Scientist: One tyrosine on our target, an integrase catalytic domain-containing protein, meets both helices of an 86-residue minibinder.

The target is: MSKSTYYFELSKINVLELRNKTLMSIIQEIFTHHKGRYGVRRVHGELVNRGFRVNHKRVQRLMRVMRLSGKRPKEKYHSYLGEAGRVADNIINRDFSTTAHLQKWTTDVSQFTFQWGKCYLSPILDMHTNEIISYDLSLHPDLKQIKRMLSKAFKRFSTFKGLGFHSDQGWQYRHDYFIGSLKEHGIIQSMSSKANCYDNGIMESFFGRLKNEMYYGYEHEFVSFAEFSQAVKEYIYYYNNERIQKKTAWIPPAKYREASMQRR

The starting binder is: SRRERRRERRERELIEEILDFRAIRRMLDRAIDEQFEILIELRRSGASREEIREAEEKYRILIEQYATNNEVIEELYRELRAVRAQ

Predicted starting complex, target first:
Amino acid sequence: MSKSTYYFELSKINVLELRNKTLMSIIQEIFTHHKGRYGVRRVHGELVNRGFRVNHKRVQRLMRVMRLSGKRPKEKYHSYLGEAGRVADNIINRDFSTTAHLQKWTTDVSQFTFQWGKCYLSPILDMHTNEIISYDLSLHPDLKQIKRMLSKAFKRFSTFKGLGFHSDQGWQYRHDYFIGSLKEHGIIQSMSSKANCYDNGIMESFFGRLKNEMYYGYEHEFVSFAEFSQAVKEYIYYYNNERIQKKTAWIPPAKYREASMQRR
Amino acid sequence: SRRERRRERRERELIEEILDFRAIRRMLDRAIDEQFEILIELRRSGASREEIREAEEKYRILIEQYATNNEVIEELYRELRAVRAQ
């Protein structure tokens, strides 16, 4: 891959981050200037008056993330029972085509920081079932990690012909070993170019859930790599076999895969 | 058709917003890691209890913002899927 292609992709990511950092900074300024008395509509109106092209719902979502409400900033306390009100996605449930498992996989690497150092999780996710097919946790984000991850995934199934395997344009996915391994198994490699919201978005959401549920706020509790490794193993088992999800008809990913296979 | 063009416009708007909040998630990931490293260094250097408490509060707030941002992204993906299924 050319160096200019690599820098182009990094430049685009920075543009989005800068745009949002700037907008959030201005929202904070407006909110603070008015002593926290401005709600979403007035903040939006002020942004429009300053020449920003941003819709009301986006401002509402930004202020929600920033924890800005019509009173002094403080931790916005949400009832966890509010999950009972997260009703709503029936449309995907009607598209339970059994032809969708083993159709598209995705992968990415996420870093975890601790007092003792850093480690890196590299999982494979099936985009139909949301199941984690395999993973490798390592102190070193190197090709050996990818080799172990792929080896574990390839042992689970007898054929992969026609499977799409998606990633970003990371160096590990451009390496001859990765490309060759996928080709040997009849796997069609794809890489995100830019703004495709579905490319690695599902994997990023898996990392977000994992970090929310077992990592952020708990970093001090993991005193060694071995201890964190066991916790990740337990979490991924839980995620695959016990954690129900709306996308998978409120059953765990592994059971959803099994049910999809039986409907054939 | 006019209906199909409105659907396509709404789809593009949702995709743009999803990408924006994914960028915010990446910024929050980095900010949390940086704040955690600050907290570790304050403890190692024997900083005052007050400095440590302030750093811990910032760390807690960033984690909560990260959780809220994840909820927003999930809501946006749900809306996008609904639009595409029409």
């Amino acid at each position: 891959m050319s160096k200019s292609t690599y820098y182009f992709e990094l430049s685009k990511i920075n543009v989005l981050e800068l745009r949002n950092k700037t907008l959030m900074s201005i929202i904070q300024e407006i909110f603070t200037h008015h002593k926290g008395r401005y709600g979403v509509r007035r903040v939006h109106g002020e942004l429009v008056n300053r020449g920003f092209r941003v819709n009301h719902k986006r401002v509402q979502r930004l202020m929600r993330v920033m924890r800005l409400s019509g009173k002094r900033p403080k931790e916005k306390y949400h009832s966890y029972l509010g999950e009972a009100g997260r009703v709503a996605d029936n449309i995907i449930n009607r598209d339970f085509s059994t032809t969708a498992h083993l159709q598209k996989w995705t992968t990415d690497v996420s870093q975890f920081t601790f007092q003792w150092g850093k480690c890196y999780l590299s999982p494979i996710l099936d985009m139909h079932t949301n199941e984690i097919i395999s993973y490798d946790l390592s102190l070193h984000p190197d090709l050996k990690q990818i080799k172990r991850m792929l080896s574990k995934a390839f042992k689970r199934f007898s054929t992969f012909k026609g499977l799409g395997f998606h990633s970003d344009q990371g160096w590990q996915y451009r390496h001859d070993y990765f490309i060759g391994s996928l080709k040997e198994h009849g796997i069609i490699q794809s890489m995100s170019s830019k703004a495709n919201c579905y490319d690695n978005g599902i994997m990023e959401s898996f990392f977000g859930r994992l970090k929310n549920e077992m990592y952020y706020g708990y970093e001090h509790e993991f005193v060694s790599f071995a201890e964190f490794s066991q916790a990740v193993k337990e979490y991924i088992y839980y995620y695959n076999n016990e954690r129900i999800q709306k996308k998978t008809a409120w059953i765990p990913p592994a059971k959803y895969r099994e049910a999809s296979m039986q409907r054939r | 058709s006019r209906r199909e063009r409105r659907r396509e416009r709404r789809e593009r708007e949702l995709i743009e917003e999803i990408l924006d909040f994914r960028a915010i998630r990446r910024m929050l990931d980095r900010a949390i890691d940086e704040q955690f490293e600050i907290l570790i260094e304050l403890r190692r250097s024997g900083a005052s209890r007050e400095e440590i408490r302030e750093a811990e509060e910032k760390y807690r707030i960033l984690i909560e913002q990260y959780a809220t941002n994840n909820e927003v992204i999930e809501e946006l993906y749900r809306e996008l899927r609904a639009v595409r299924a029409q």

Colleague: That is the target's Tyr216. Every structure and binding change here is computed from modelled interfaces, not measured. Each mutant is built on and compared with the incumbent, the best design so far.

Scientist: Would I32V make the binder better?

Colleague: Probably not; predicted binding looks unchanged. Ile32, in the binder's first helix, rests against target Tyr216. The smaller valine keeps that contact, though the binder repositions.

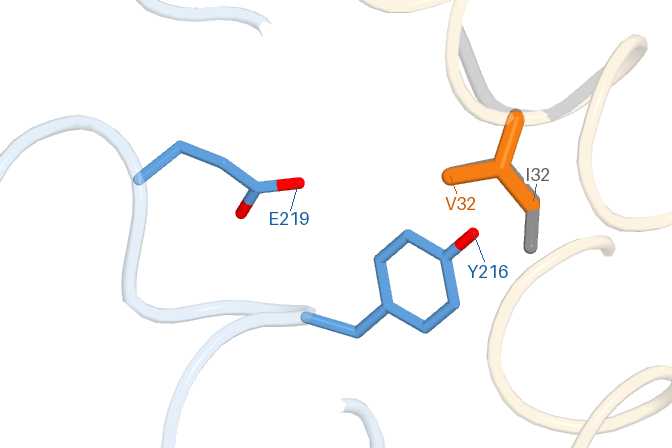
I32V near target Tyr216 and Glu219, with the old side chain gray, the new one orange and target residues blue. In every panel, a dashed line is a polar contact in that particular model; the text follows the consensus of the predictions, so the two can differ.

Scientist: Before I put L80M on the order sheet, does it hurt binding?

Colleague: No, it's predicted to be essentially neutral. Leu80, in the binder's second helix, touches target Tyr198, while methionine finds no lasting partner. That contact seems dispensable.

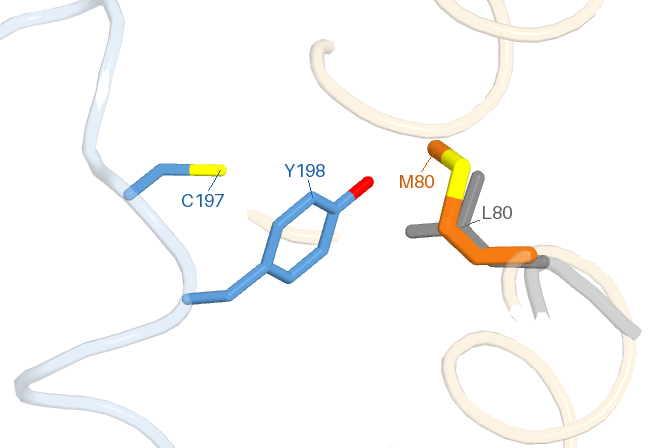
L80M near target Cys197 and Tyr198.

Scientist: Could R84V give the binder a tighter hold?

Colleague: No, the modelled hold stays similar. Binder Arg84 also lies against target Tyr198, and valine gives that up at no apparent cost.

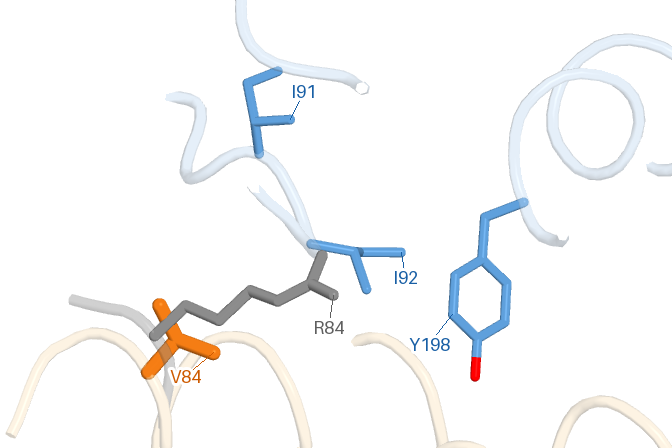
R84V with target Ile91, Ile92 and Tyr198.

Scientist: Is the E17Y/Y66M mutant predicted to strengthen or weaken binding?

Colleague: Predicted to weaken it. Binder position 17 trades a salt bridge with target Arg61 for a hydrogen bond to Asn55. On the second helix, Met66 keeps the tyrosine's contact with target Tyr216 but misses Gly208. Either swap could be responsible.

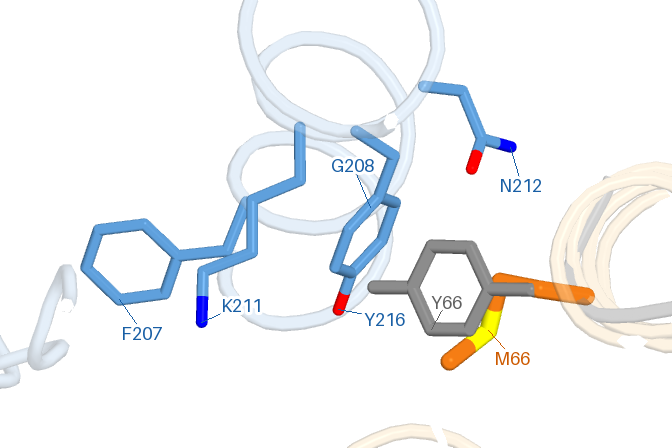
Y66M with target Gly208, Asn212 and Tyr216.

Scientist: Would R78E make the binder better?

Colleague: Probably, yes, and by a large predicted margin. Second-helix Arg78 only grazes target Arg86, a like charge. Glutamate forms a salt bridge with target Lys246 as the binder resettles, so an acid seems to suit this basic patch. This becomes the incumbent.

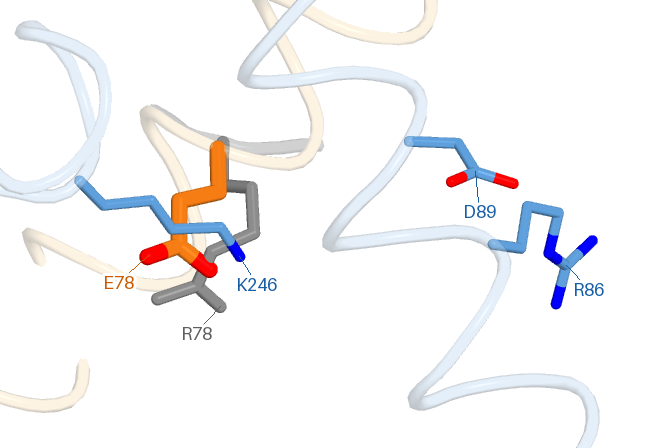
R78E with target Arg86, Asp89 and Lys246.

Scientist: Before I order I32H, does it hurt binding?

Colleague: Yes, predicted binding suffers badly. Histidine keeps target Tyr216, reaches Tyr215 and hydrogen-bonds to Glu219, but binder Glu78 no longer nestles against target Lys246. Despite the added contacts, a polar ring may fit poorly where isoleucine and valine both serve.

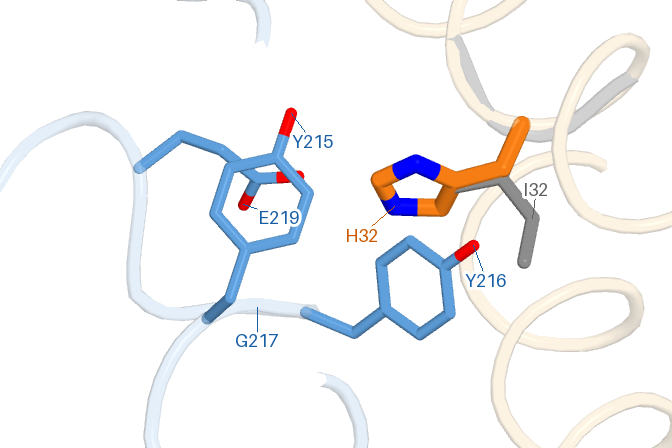
I32H with target Tyr215, Tyr216 and Glu219.

Scientist: Could N69V tighten the hold?

Colleague: Yes, a tighter hold is predicted. Both side chains meet target Val65 from the second helix, and valine is plausibly the better match for that nonpolar neighbour. The binder also moves, shedding first-helix contacts with target Leu16 and Asn20, so the cause is uncertain. N69V joins R78E in the incumbent.

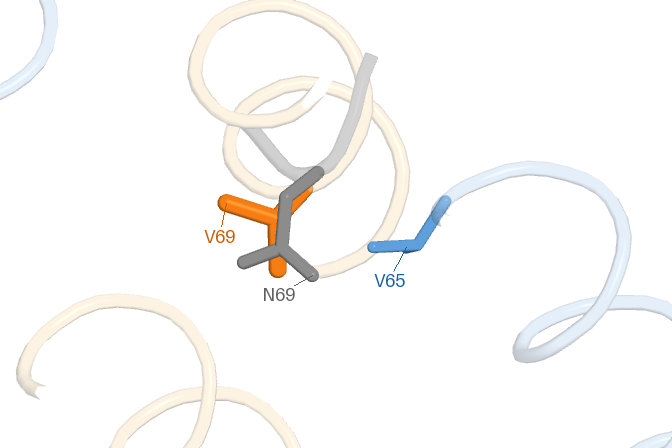
N69V beside target Val65.

Scientist: Is R26Q predicted to strengthen or weaken binding?

Colleague: To weaken it. In the incumbent, first-helix Arg26 forms a salt bridge with target Glu204. Neutral glutamine has no stable partner and the binder shifts, suggesting that the charge pair matters.

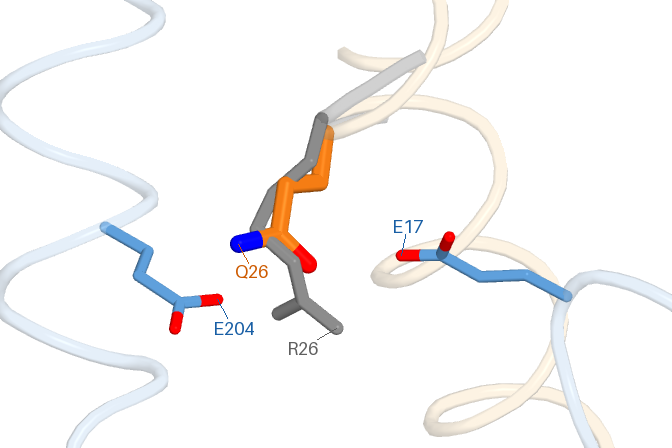
R26Q with target Glu17 and Glu204.

Scientist: Would T68I improve the binder?

Colleague: Probably not; the prediction looks unchanged. Isoleucine on the second helix meets target Arg64 and Val65, just as threonine does. Binder Ile15 picks up target Tyr198 without evident benefit, and the incumbent stays.

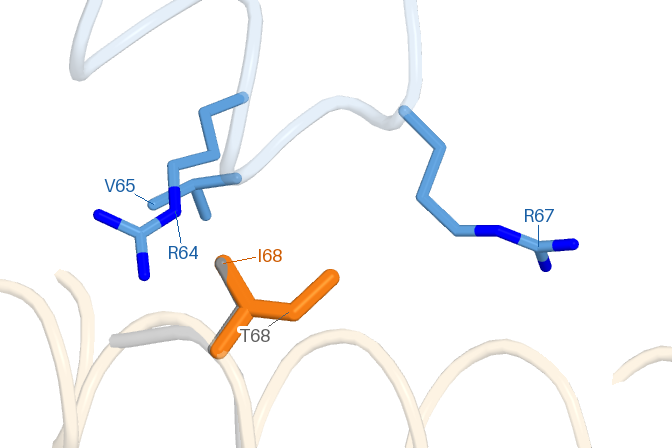
T68I with target Arg64, Val65 and Arg67.

Scientist: Before E75L goes on the order sheet, does it hurt binding?

Colleague: No, it's computed to be about neutral. Binder Glu75's salt bridge to target Arg64 goes, and leucine merely brushes Arg41. In the altered placement, binder Arg81 reaches target Lys247, which may compensate.

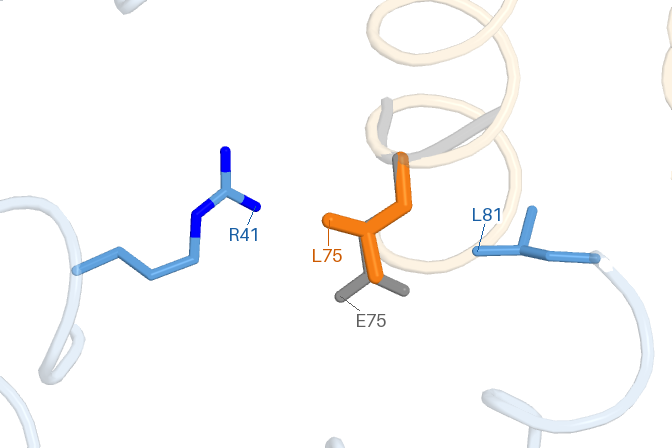
E75L near target Arg41 and Leu81, with the old binder overlaid on the new pose.

Scientist: Could F36R give a tighter hold?

Colleague: No, the modelled hold is far looser. First-helix Phe36 lies against target Thr113, Phe114 and Glu219. Arginine gains a salt bridge to Glu219 and a hydrogen bond to Tyr215, but leaves the other two, and binder Ile40 parts from target Gln115. Polar links apparently can't replace the ring's packing.

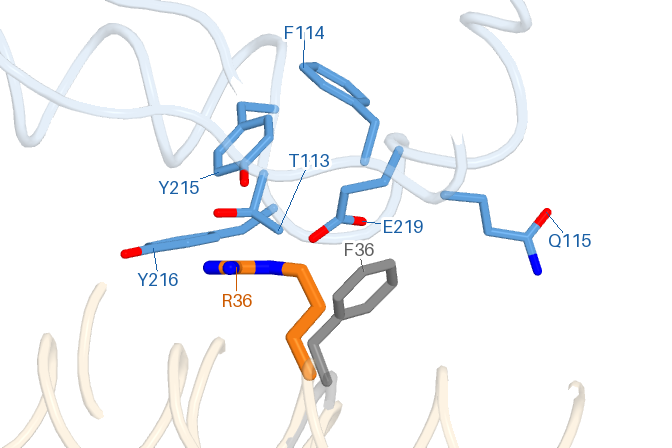
F36R with target Thr113, Phe114, Tyr215 and Glu219.

Scientist: Is E17K/T68I predicted to strengthen or weaken binding?

Colleague: Predicted to strengthen it, so both swaps enter the incumbent. Binder Glu17 sits against target Arg58 and Arg61, whereas lysine holds on to nothing, and the binder settles differently. Its Ile68 now meets target Pro73, and its Phe21 leaves target Arg61, Leu62 and Val65. Binder Arg12, Ile15 and Leu19 gain target Asp89, Ala88 and Ile91, respectively.

Reversing the charge may push the first helix away from those arginines. T68I alone is neutral, but we can't tell whether E17K needs it.

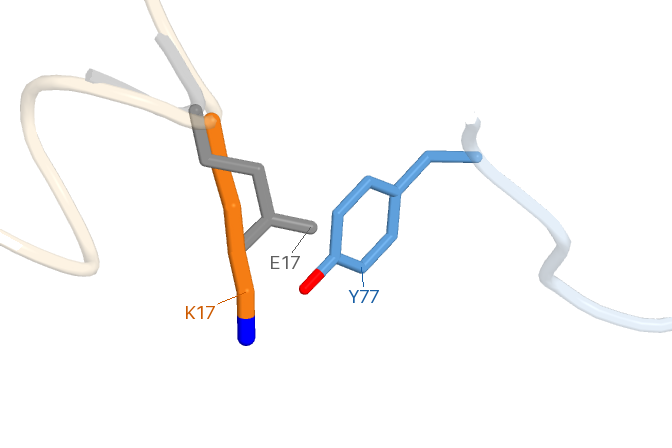
E17K near target Tyr77, with the old binder overlaid on the new pose.

Scientist: Would Y66V make the binder better?

Colleague: Probably not; predicted binding looks worse. Binder Tyr66 spans target Gly208, Asn212 and Tyr216, while valine reaches only Tyr216. The binder moves, losing salt bridges to target Asp89 and Lys211. The ring's breadth seems useful, which also fits the earlier mutant containing Y66M.

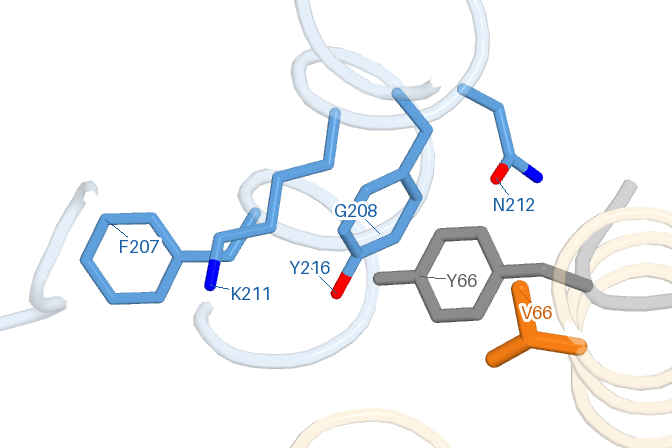
Y66V with target Gly208, Lys211, Asn212 and Tyr216.

Scientist: Before I order I63L, tell me: does binding suffer?

Colleague: Yes, it's expected to. Either second-helix side chain touches target Tyr216, so that contact doesn't explain it. Elsewhere, binder Phe36 loses target Thr113, and binder Arg44 loses its hydrogen bond to the backbone of target Gln115. Leucine's different branching may disturb the neighbouring fit.

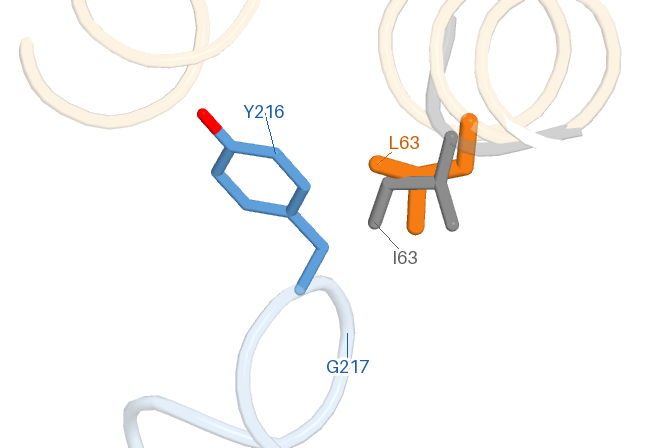
I63L beside target Tyr216 and Gly217.

Scientist: Could F21E tighten the binder's hold?

Colleague: No, the predicted hold stays similar. Binder Phe21 now leans on target Tyr77, and glutamate lets go. Binder Gln65 takes up Tyr77 and binder Glu74 pairs with target Arg41, perhaps offsetting the loss.

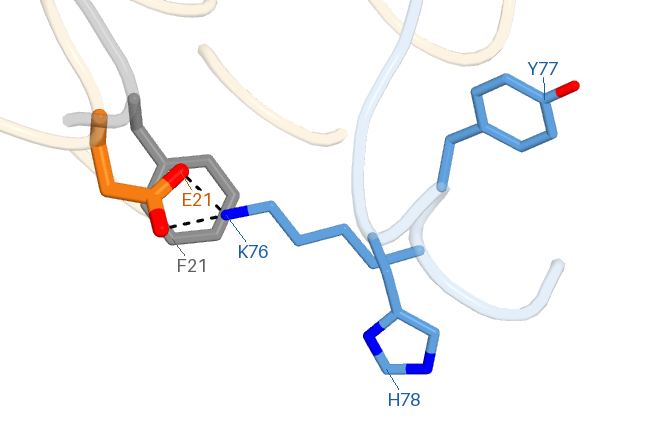
F21E with target Lys76, Tyr77 and His78.

Scientist: Is E16V predicted to strengthen or weaken binding?

Colleague: Neither; predicted binding stays about the same. First-helix Glu16 contacts target Gly85, while valine just skims Ala84, Gly85 and Ala88, apparently too lightly to help.

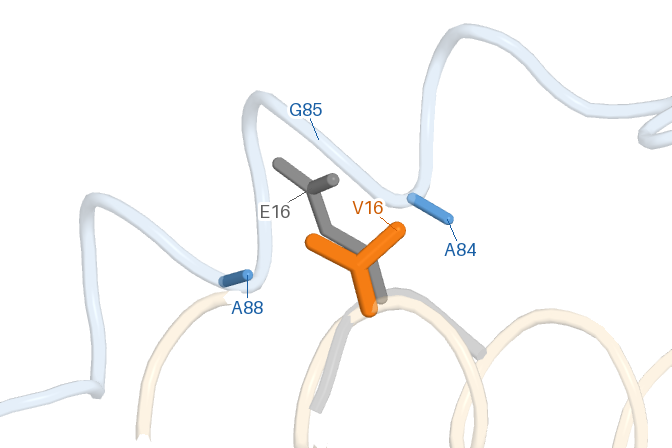
E16V with target Ala84, Gly85 and Ala88.

Scientist: Which design comes out best overall?

Colleague: The one carrying E17K/T68I/N69V/R78E, with a confidently modelled interface and far better predicted binding than the start.

Its sequence is: SRRERRRERRERELIEKILDFRAIRRMLDRAIDEQFEILIELRRSGASREEIREAEEKYRILIEQYAIVNEVIEELYEELRAVRAQ

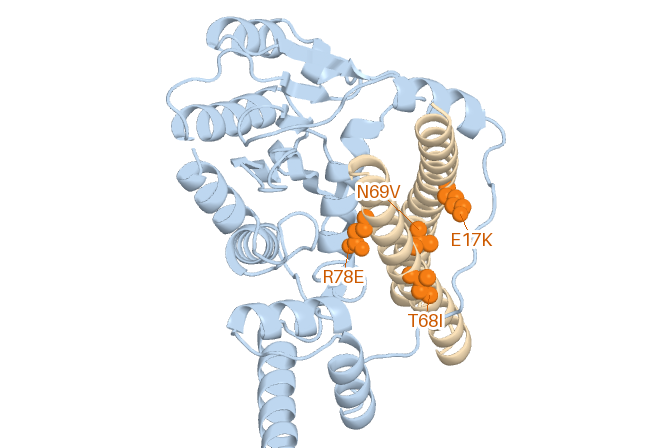
The whole final complex, with the target pale blue, the binder pale orange and side chains that differ from the start as orange spheres.

Scientist: So what does this target want from a binder?

Colleague: The predictions favor a closely fitted, largely nonpolar cluster around target Tyr216: isoleucine or valine at binder position 32, isoleucine at 63 and tyrosine at 66. Beside it, they favor the ring of binder Phe36 against target Thr113 and Phe114.

Around that core they favor complementary charges, with binder Arg26 facing target Glu204, and binder Glu78 by target Arg41 and Lys246. Valine at 69 and the Lys17/Ile68 pair also help, possibly through the binder's placement, since neither Val69 nor Lys17 ends with a lasting target contact. Binder positions 16, 21, 75, 80 and 84 tolerate the swaps tried.

They disfavor polar replacements at 32 or 36, a smaller side chain at 66, losing the charge at 26, and even the seemingly mild change to leucine at 63.